A lone histidine, beside an arginine on the C-terminal helix, marked the binding site on the target, an integration host factor-like helix-two turn-helix domain-containing protein from Actinomycetes. The binder was an antibody Fv, numbered sequentially along each chain. All structures and outcomes were computed, and experiments might show different effects on binding.

The target sequence was: MALPVLTPEQRAEALEKAGVARKARGELLAAVKAGELTVSDVLAKAETDEVAKKTKVSALVKALPGVGPVKAAQILEELSIAETRRIGGLGTNQRHALLGIIA

The starting design was: VH: EVQLVQSGAEVKKPGASVKVSCKASGYTFTDYGYHWVRQAPGQGLEWIGGIVPRFDLAFYRRKFQGRVTMTADTSTSTVYMELSSLRSEDTAVYYCARSDLSSPYALDYWGQGTLVTVSS VL: DVQVTQSPSSLSASVGDRVTITCRSSQSVSLSDGLNFLSWYLHKPGKAPQLLIYEGSNRASGVPDRFSGSGSGTDFTLTISSLQPEDFATYYCQQNLGYRTTFGQGTKVEIK

The first step made light-chain F37->L in CDR-L1, where the ring had rested on target L99. In predicted binding, it was an improvement over the start and became the incumbent, the design on which further replacements were made. The leucine only grazed target S40, and heavy-chain Y105 left L99, but light-chain Q27 gained a hydrogen bond to target D41 and light-chain S32 packed against E47. The smaller residue may have let the loop settle differently.

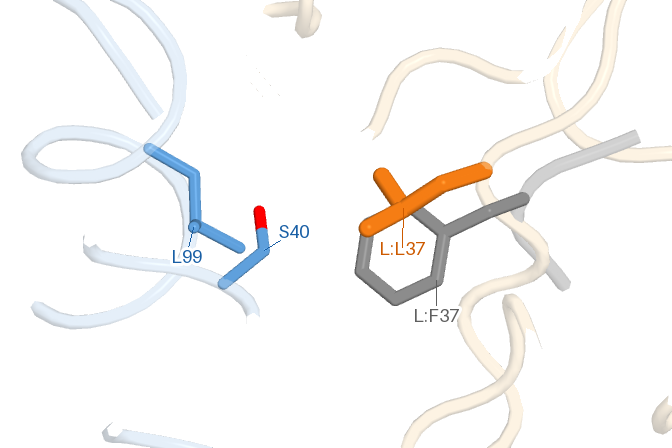
Light-chain F37->L is shown with the old side chain in gray, the new in orange, and target S40 and L99 in blue. The close-ups each come from a single predicted structure, whose polar contacts are dashed; the text follows the consensus of the predictions, so the two can differ.

Heavy-chain F55->L replaced a CDR-H2 ring that lay across target Q74, I75, E78 and I101. Its predicted effect was to weaken binding, and it was dropped. Leucine reached only I101, and new contacts from heavy-chain R54 and light-chain Y99 apparently could not make up for the ring's broad surface.

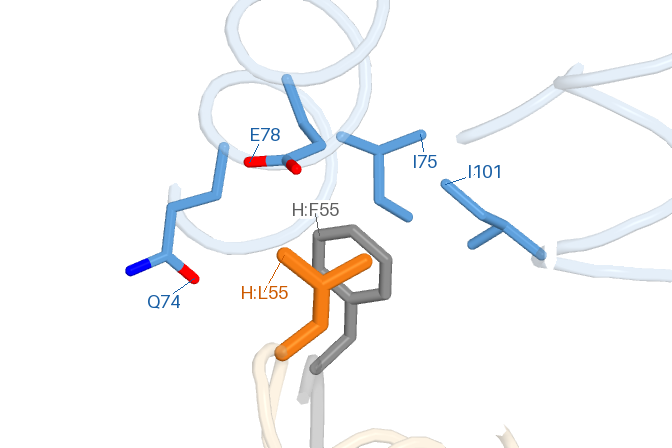
Heavy-chain F55->L is shown with target Q74, I75, E78 and I101.

Heavy-chain P104->I altered a CDR-H3 proline that sat against target L99. It seemed to diminish modelled affinity, so the incumbent stood. Isoleucine found no lasting contact, suggesting that proline's shape or backbone restraint mattered more than hydrophobicity.

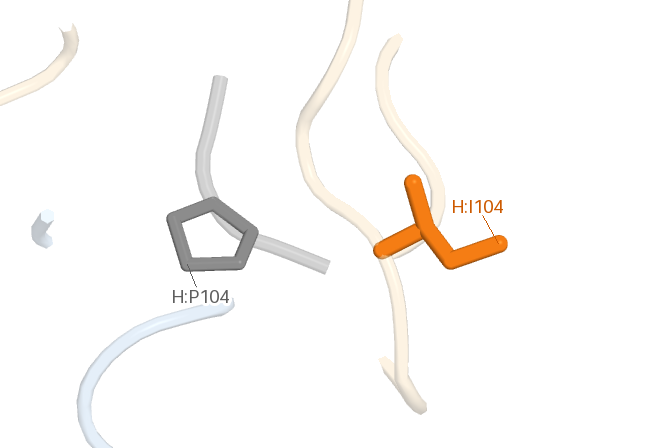
Heavy-chain P104->I is shown with the old binder laid onto the new pose and no target residue near enough to draw.

The next step combined heavy-chain F55->S and L101->Q with light-chain D33->G. F55 had covered its patch around target I75, L101 had brushed A97, G100 and I101, and D33 had formed a salt bridge with R95 and a hydrogen bond with H96. The variant performed far worse than the incumbent in prediction and was discarded. No reliable pose emerged, so lost packing and charge pairing were only plausible causes.

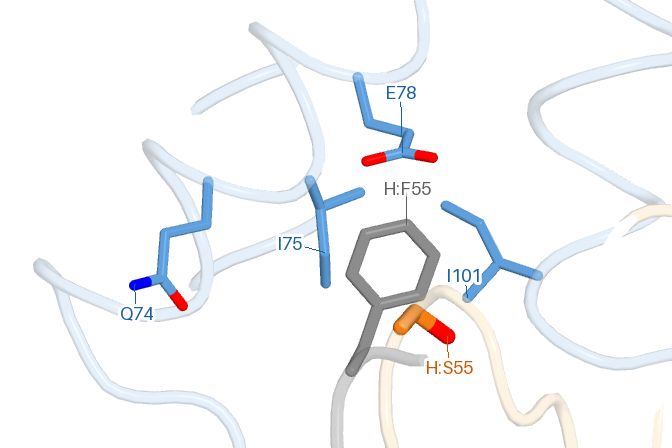
Heavy-chain F55->S is shown with target Q74, I75, E78 and I101.

Light-chain S32->N, N96->H and Y99->Q changed residues that had, respectively, hydrogen-bonded to target E47, grazed S40 and leaned on G35. Put simply, this binder was expected to stick about as before, and it was not adopted. N32 kept the backbone bond and packing with E47 but lost the other hydrogen bond, while the new histidine and glutamine scarcely met the target. Heavy-chain V52 gained packing on target I101, perhaps offsetting a lost salt bridge between light-chain R100 and target D41.

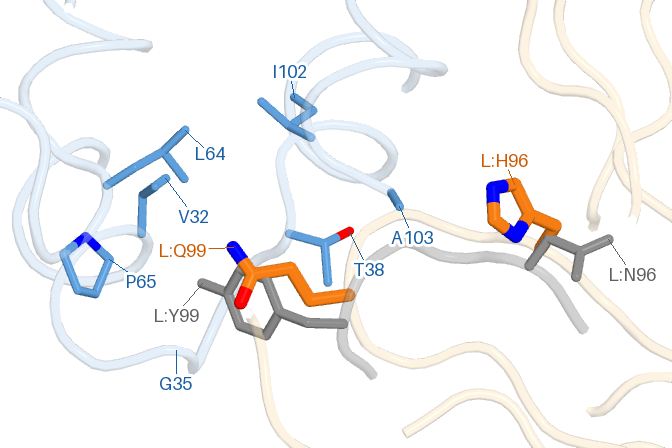
Light-chain Y99->Q and N96->H are shown with target residues including G35, T38, I102 and A103.

Heavy-chain D56->S came with light-chain L97->D. The aspartate had made a backbone hydrogen bond to target K71, and the leucine had skimmed T38, S40 and D41. For computed binding, the pair was a large setback and was rejected. The complex could not be modelled with confidence, and neither replacement could be blamed alone.

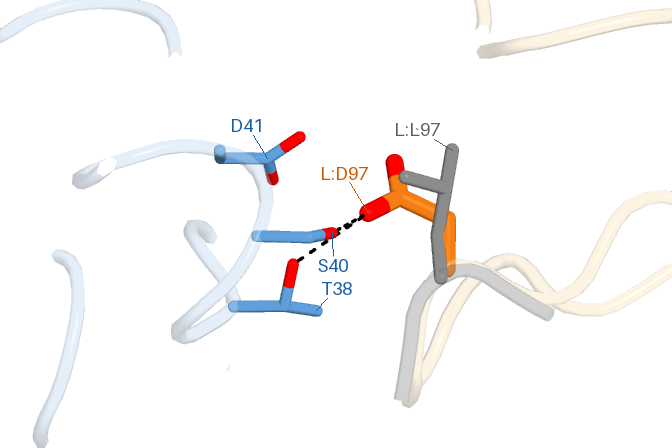
Light-chain L97->D is shown with target T38, S40 and D41.

Heavy-chain F55->N and light-chain D33->Y revisited the ring over target I75 and the acid facing R95 and H96. What they did to predicted binding was weaken it greatly, leaving the incumbent in place. The pose was uncertain, though a small amide would probably cover less surface, and tyrosine lacked the charge for a salt bridge.

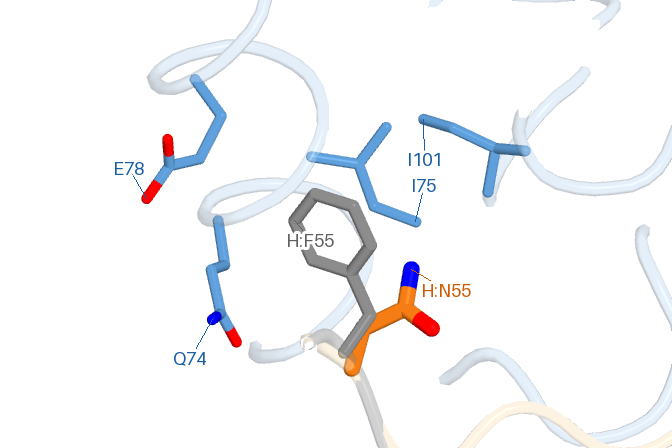
Heavy-chain F55->N is shown laid onto the earlier design's pose, with target Q74, I75, E78 and I101.

Light-chain V29->L, L97->R and Y99->T followed. V29 had no stable contact, L97 lay loosely by target T38, S40 and D41, and Y99 rested on G35. The combination appeared to enhance computed affinity and became the incumbent. R97 made a backbone hydrogen bond to T38 and a salt bridge with D41, which lost its bond to light-chain Q27. Light-chain L29 stayed clear of the target, and T99 merely brushed T38 and A103. The arginine's contacts may have helped, but their share was not isolated.

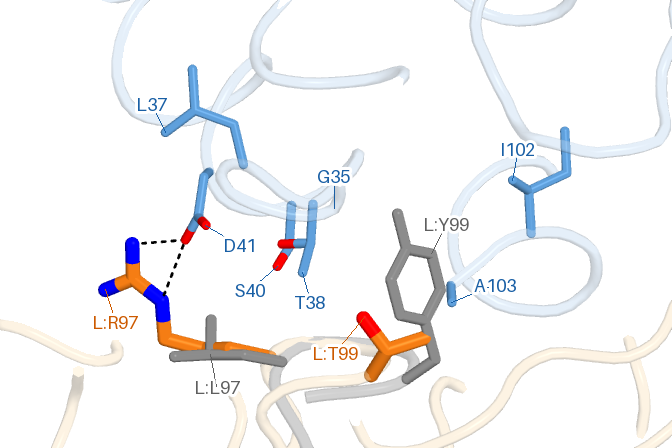
Light-chain Y99->T and L97->R are shown with target residues including G35, T38, D41 and A103.

Heavy-chain D56->V and L101->F altered the backbone partner of target K71 and a leucine now packed against target I101. In the model, this variant fared far worse than the incumbent and was set aside. Both contacts persisted, so they did not explain the result. Losing an acid near the lysine, or adding bulk to CDR-H3, might have contributed.

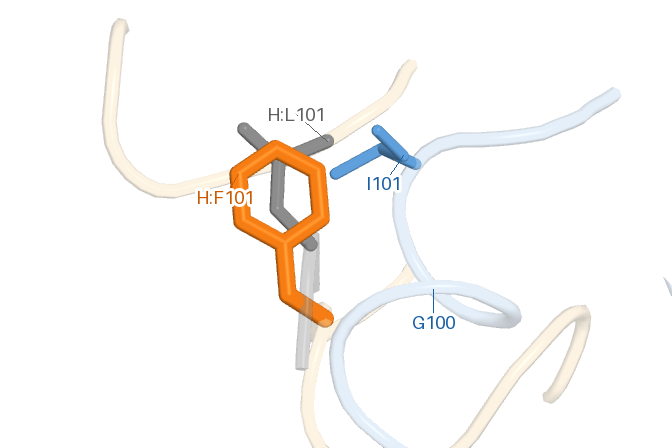
Heavy-chain L101->F is shown with target G100 and I101.

Heavy-chain S103->R and A106->K put positive charges into CDR-H3, where the serine had grazed target G100 and the alanine had no steady partner. The binder was predicted to stick more tightly, and both replacements were carried forward. R103 packed against target H96 and hydrogen-bonded to it, K106 made no lasting contact, and heavy-chain F55 lost its backbone bond to K71. Arginine's reach was a likely explanation, although an indirect effect of the lysine remained possible.

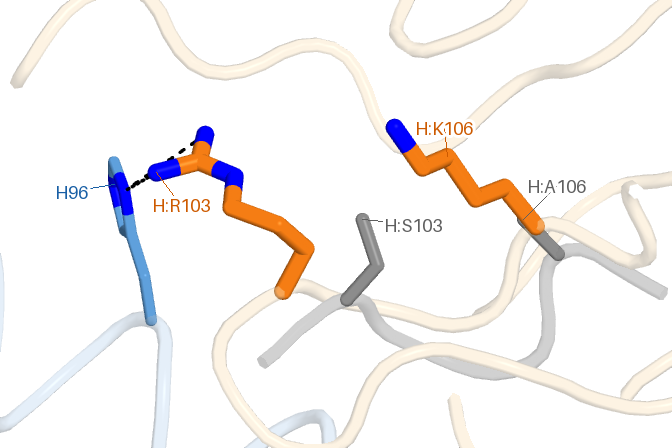
Heavy-chain S103->R and A106->K are shown with target H96.

Heavy-chain A58->T, at a position without steady contact, accompanied light-chain R97->D, which reversed the charge of the residue bonded to target T38 and D41. In predicted binding, this was neither a clear gain nor a clear loss, and the incumbent remained. D97 packed on T38 and hydrogen-bonded to T38 and S40, despite the like charge of D41 nearby. These bonds may have compensated for the salt bridge, which thus appeared dispensable.

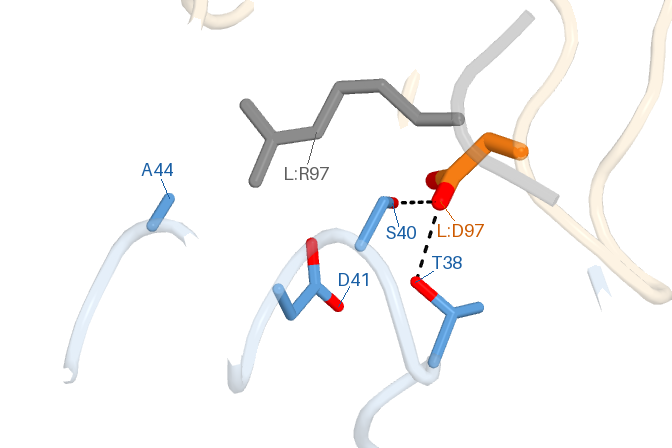
Light-chain R97->D is shown with target T38, S40, D41 and A44.

Heavy-chain P104->G was joined by light-chain L35->I and R97->S. The proline had lain against target H96 and L99, the leucine against H96, and the arginine had engaged T38 and D41. Their computed effect was to weaken binding sharply, and none was kept. Without a trustworthy pose, a loosening of the loops around H96 could only be conjectured.

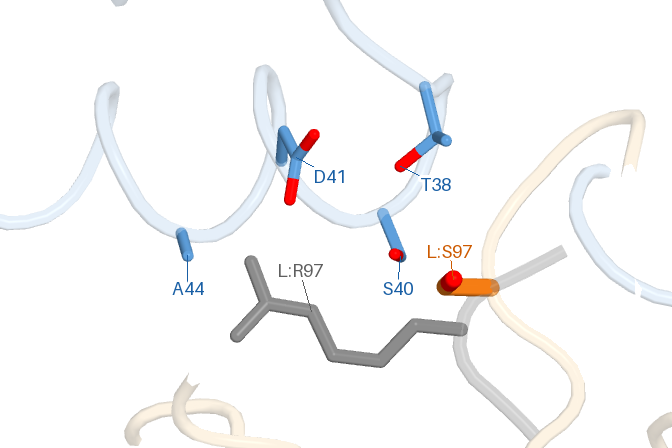
Light-chain R97->S is shown with target T38, S40, D41 and A44.

Heavy-chain R54->P and S102->T were made with light-chain L31->V. R54 had formed a salt bridge with target E78, S102 had skimmed H96 and A97, and L31 had packed against A44. The set seemed to diminish predicted affinity severely and was abandoned. No dependable structure resulted, but proline removed a complementary charge and may also have distorted CDR-H2.

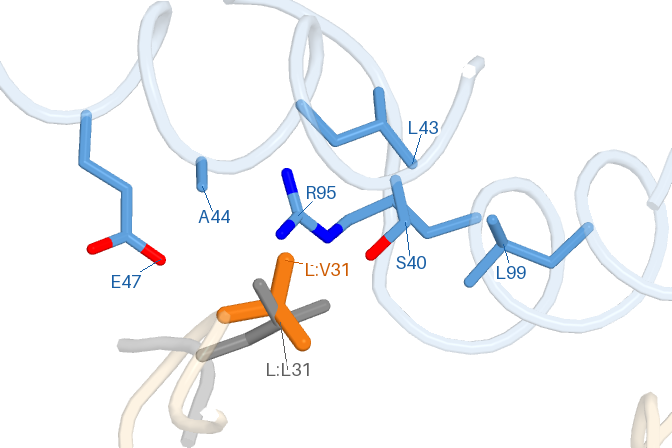
Light-chain L31->V is shown with target residues including L43, A44, E47 and L99.

Heavy-chain L101->I and R103->T changed the partners of target I101 and H96, respectively. Against the target, the variant was predicted to perform far worse than the incumbent, which was retained. The isoleucine made only glancing contacts and the threonine no steady ones. Heavy-chain P104 also left H96, although F55 regained its backbone bond to target K71. Both β-branched side chains probably fitted this helix less well than their predecessors.

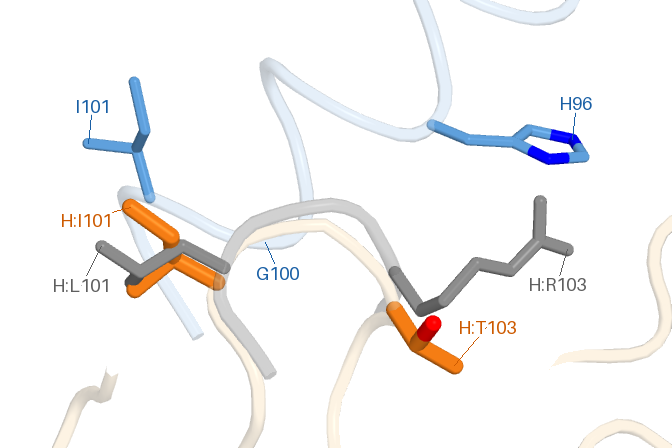
Heavy-chain L101->I and R103->T are shown with target H96, G100 and I101.

Heavy-chain V52->S and F55->Y came with light-chain R97->N. V52 had lightly touched target I101, F55 had spanned Q74, I75, E78 and I101, and R97 had held T38 and D41. In terms of modelled binding, this was a long way backward, and it was not pursued. S52 hydrogen-bonded to the backbone of I101, and Y55 bonded to K71 and E78 but left Q74, while N97 only packed on T38. Despite added packing elsewhere, heavy-chain L101 and R103 lost their hold on target I101 and H96, which may have outweighed the gains.

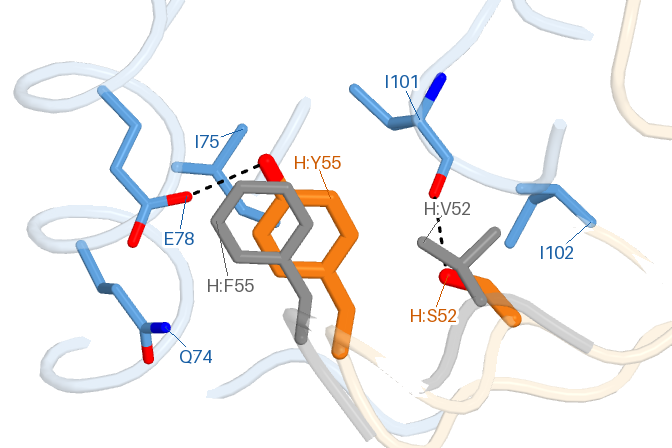
Heavy-chain F55->Y and V52->S are shown with target Q74, I75, E78, I101 and I102.

Heavy-chain P104->N and Y105->S replaced the proline on target H96 and L99 and the tyrosine on target A103. Put simply, the binder was expected to stick far less tightly, and the pair was rejected. N104 only grazed the proline's partners and S105 had no stable contact. Heavy-chain H35 and V52 gained packing, but heavy-chain R103 lost target H96 and light-chain R100 no longer packed on T38. The rings may have supported the shape of CDR-H3.

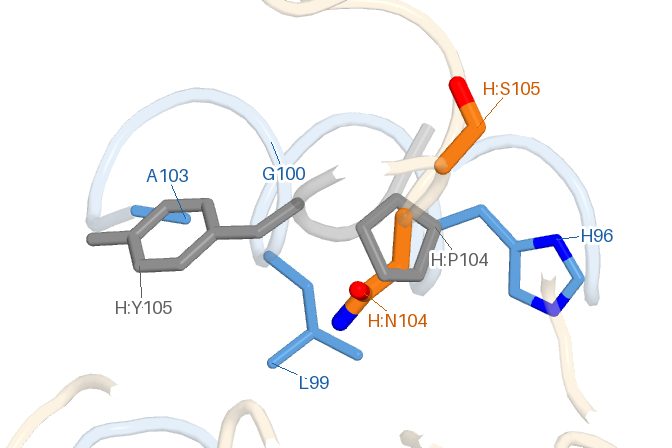
Heavy-chain P104->N and Y105->S are shown with target H96, L99, G100 and A103.

The best design was therefore that of the tenth step, carrying light-chain V29->L, F37->L, L97->R and Y99->T with heavy-chain S103->R and A106->K. It was predicted to bind far better than the start, through a confidently modelled interface.

Its sequence was: VH: EVQLVQSGAEVKKPGASVKVSCKASGYTFTDYGYHWVRQAPGQGLEWIGGIVPRFDLAFYRRKFQGRVTMTADTSTSTVYMELSSLRSEDTAVYYCARSDLSRPYKLDYWGQGTLVTVSS VL: DVQVTQSPSSLSASVGDRVTITCRSSQSLSLSDGLNLLSWYLHKPGKAPQLLIYEGSNRASGVPDRFSGSGSGTDFTLTISSLQPEDFATYYCQQNRGTRTTFGQGTKVEIK

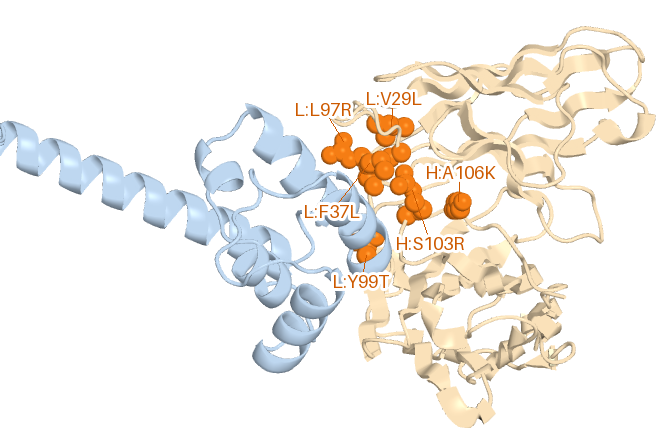
The whole complex is shown with the target in pale blue, the binder in pale orange, and side chains that differ from the start as orange spheres.

The predictions favored a binder that surrounded target H96, using the long heavy-chain R103, the rigid heavy-chain P104, the hydrophobic light-chain L35 and the acidic light-chain D33, which also paired with target R95. They favored phenylalanine at heavy-chain 55 across the patch around target I75, with a basic residue at 54 facing E78. Heavy-chain F59, L101 and Y105 supplied nonpolar cover for the target's C-terminus. On the light chain, S32 hydrogen-bonded to target E47, leucine was preferred to phenylalanine at 37, and position 97 accepted either charge in designs where it hydrogen-bonded to target T38.

Only the preferences at heavy-chain 55 and 104 and light-chain 37 rested on single replacements; the rest were inferred from combinations and modelled contacts. On that evidence, the predictions argued against shrinking heavy-chain F55, replacing heavy-chain P104, removing the charges of heavy-chain R54 and D56 or light-chain D33, and gaining hydrogen bonds elsewhere at the cost of the CDR-H3 contacts with target H96 and I101.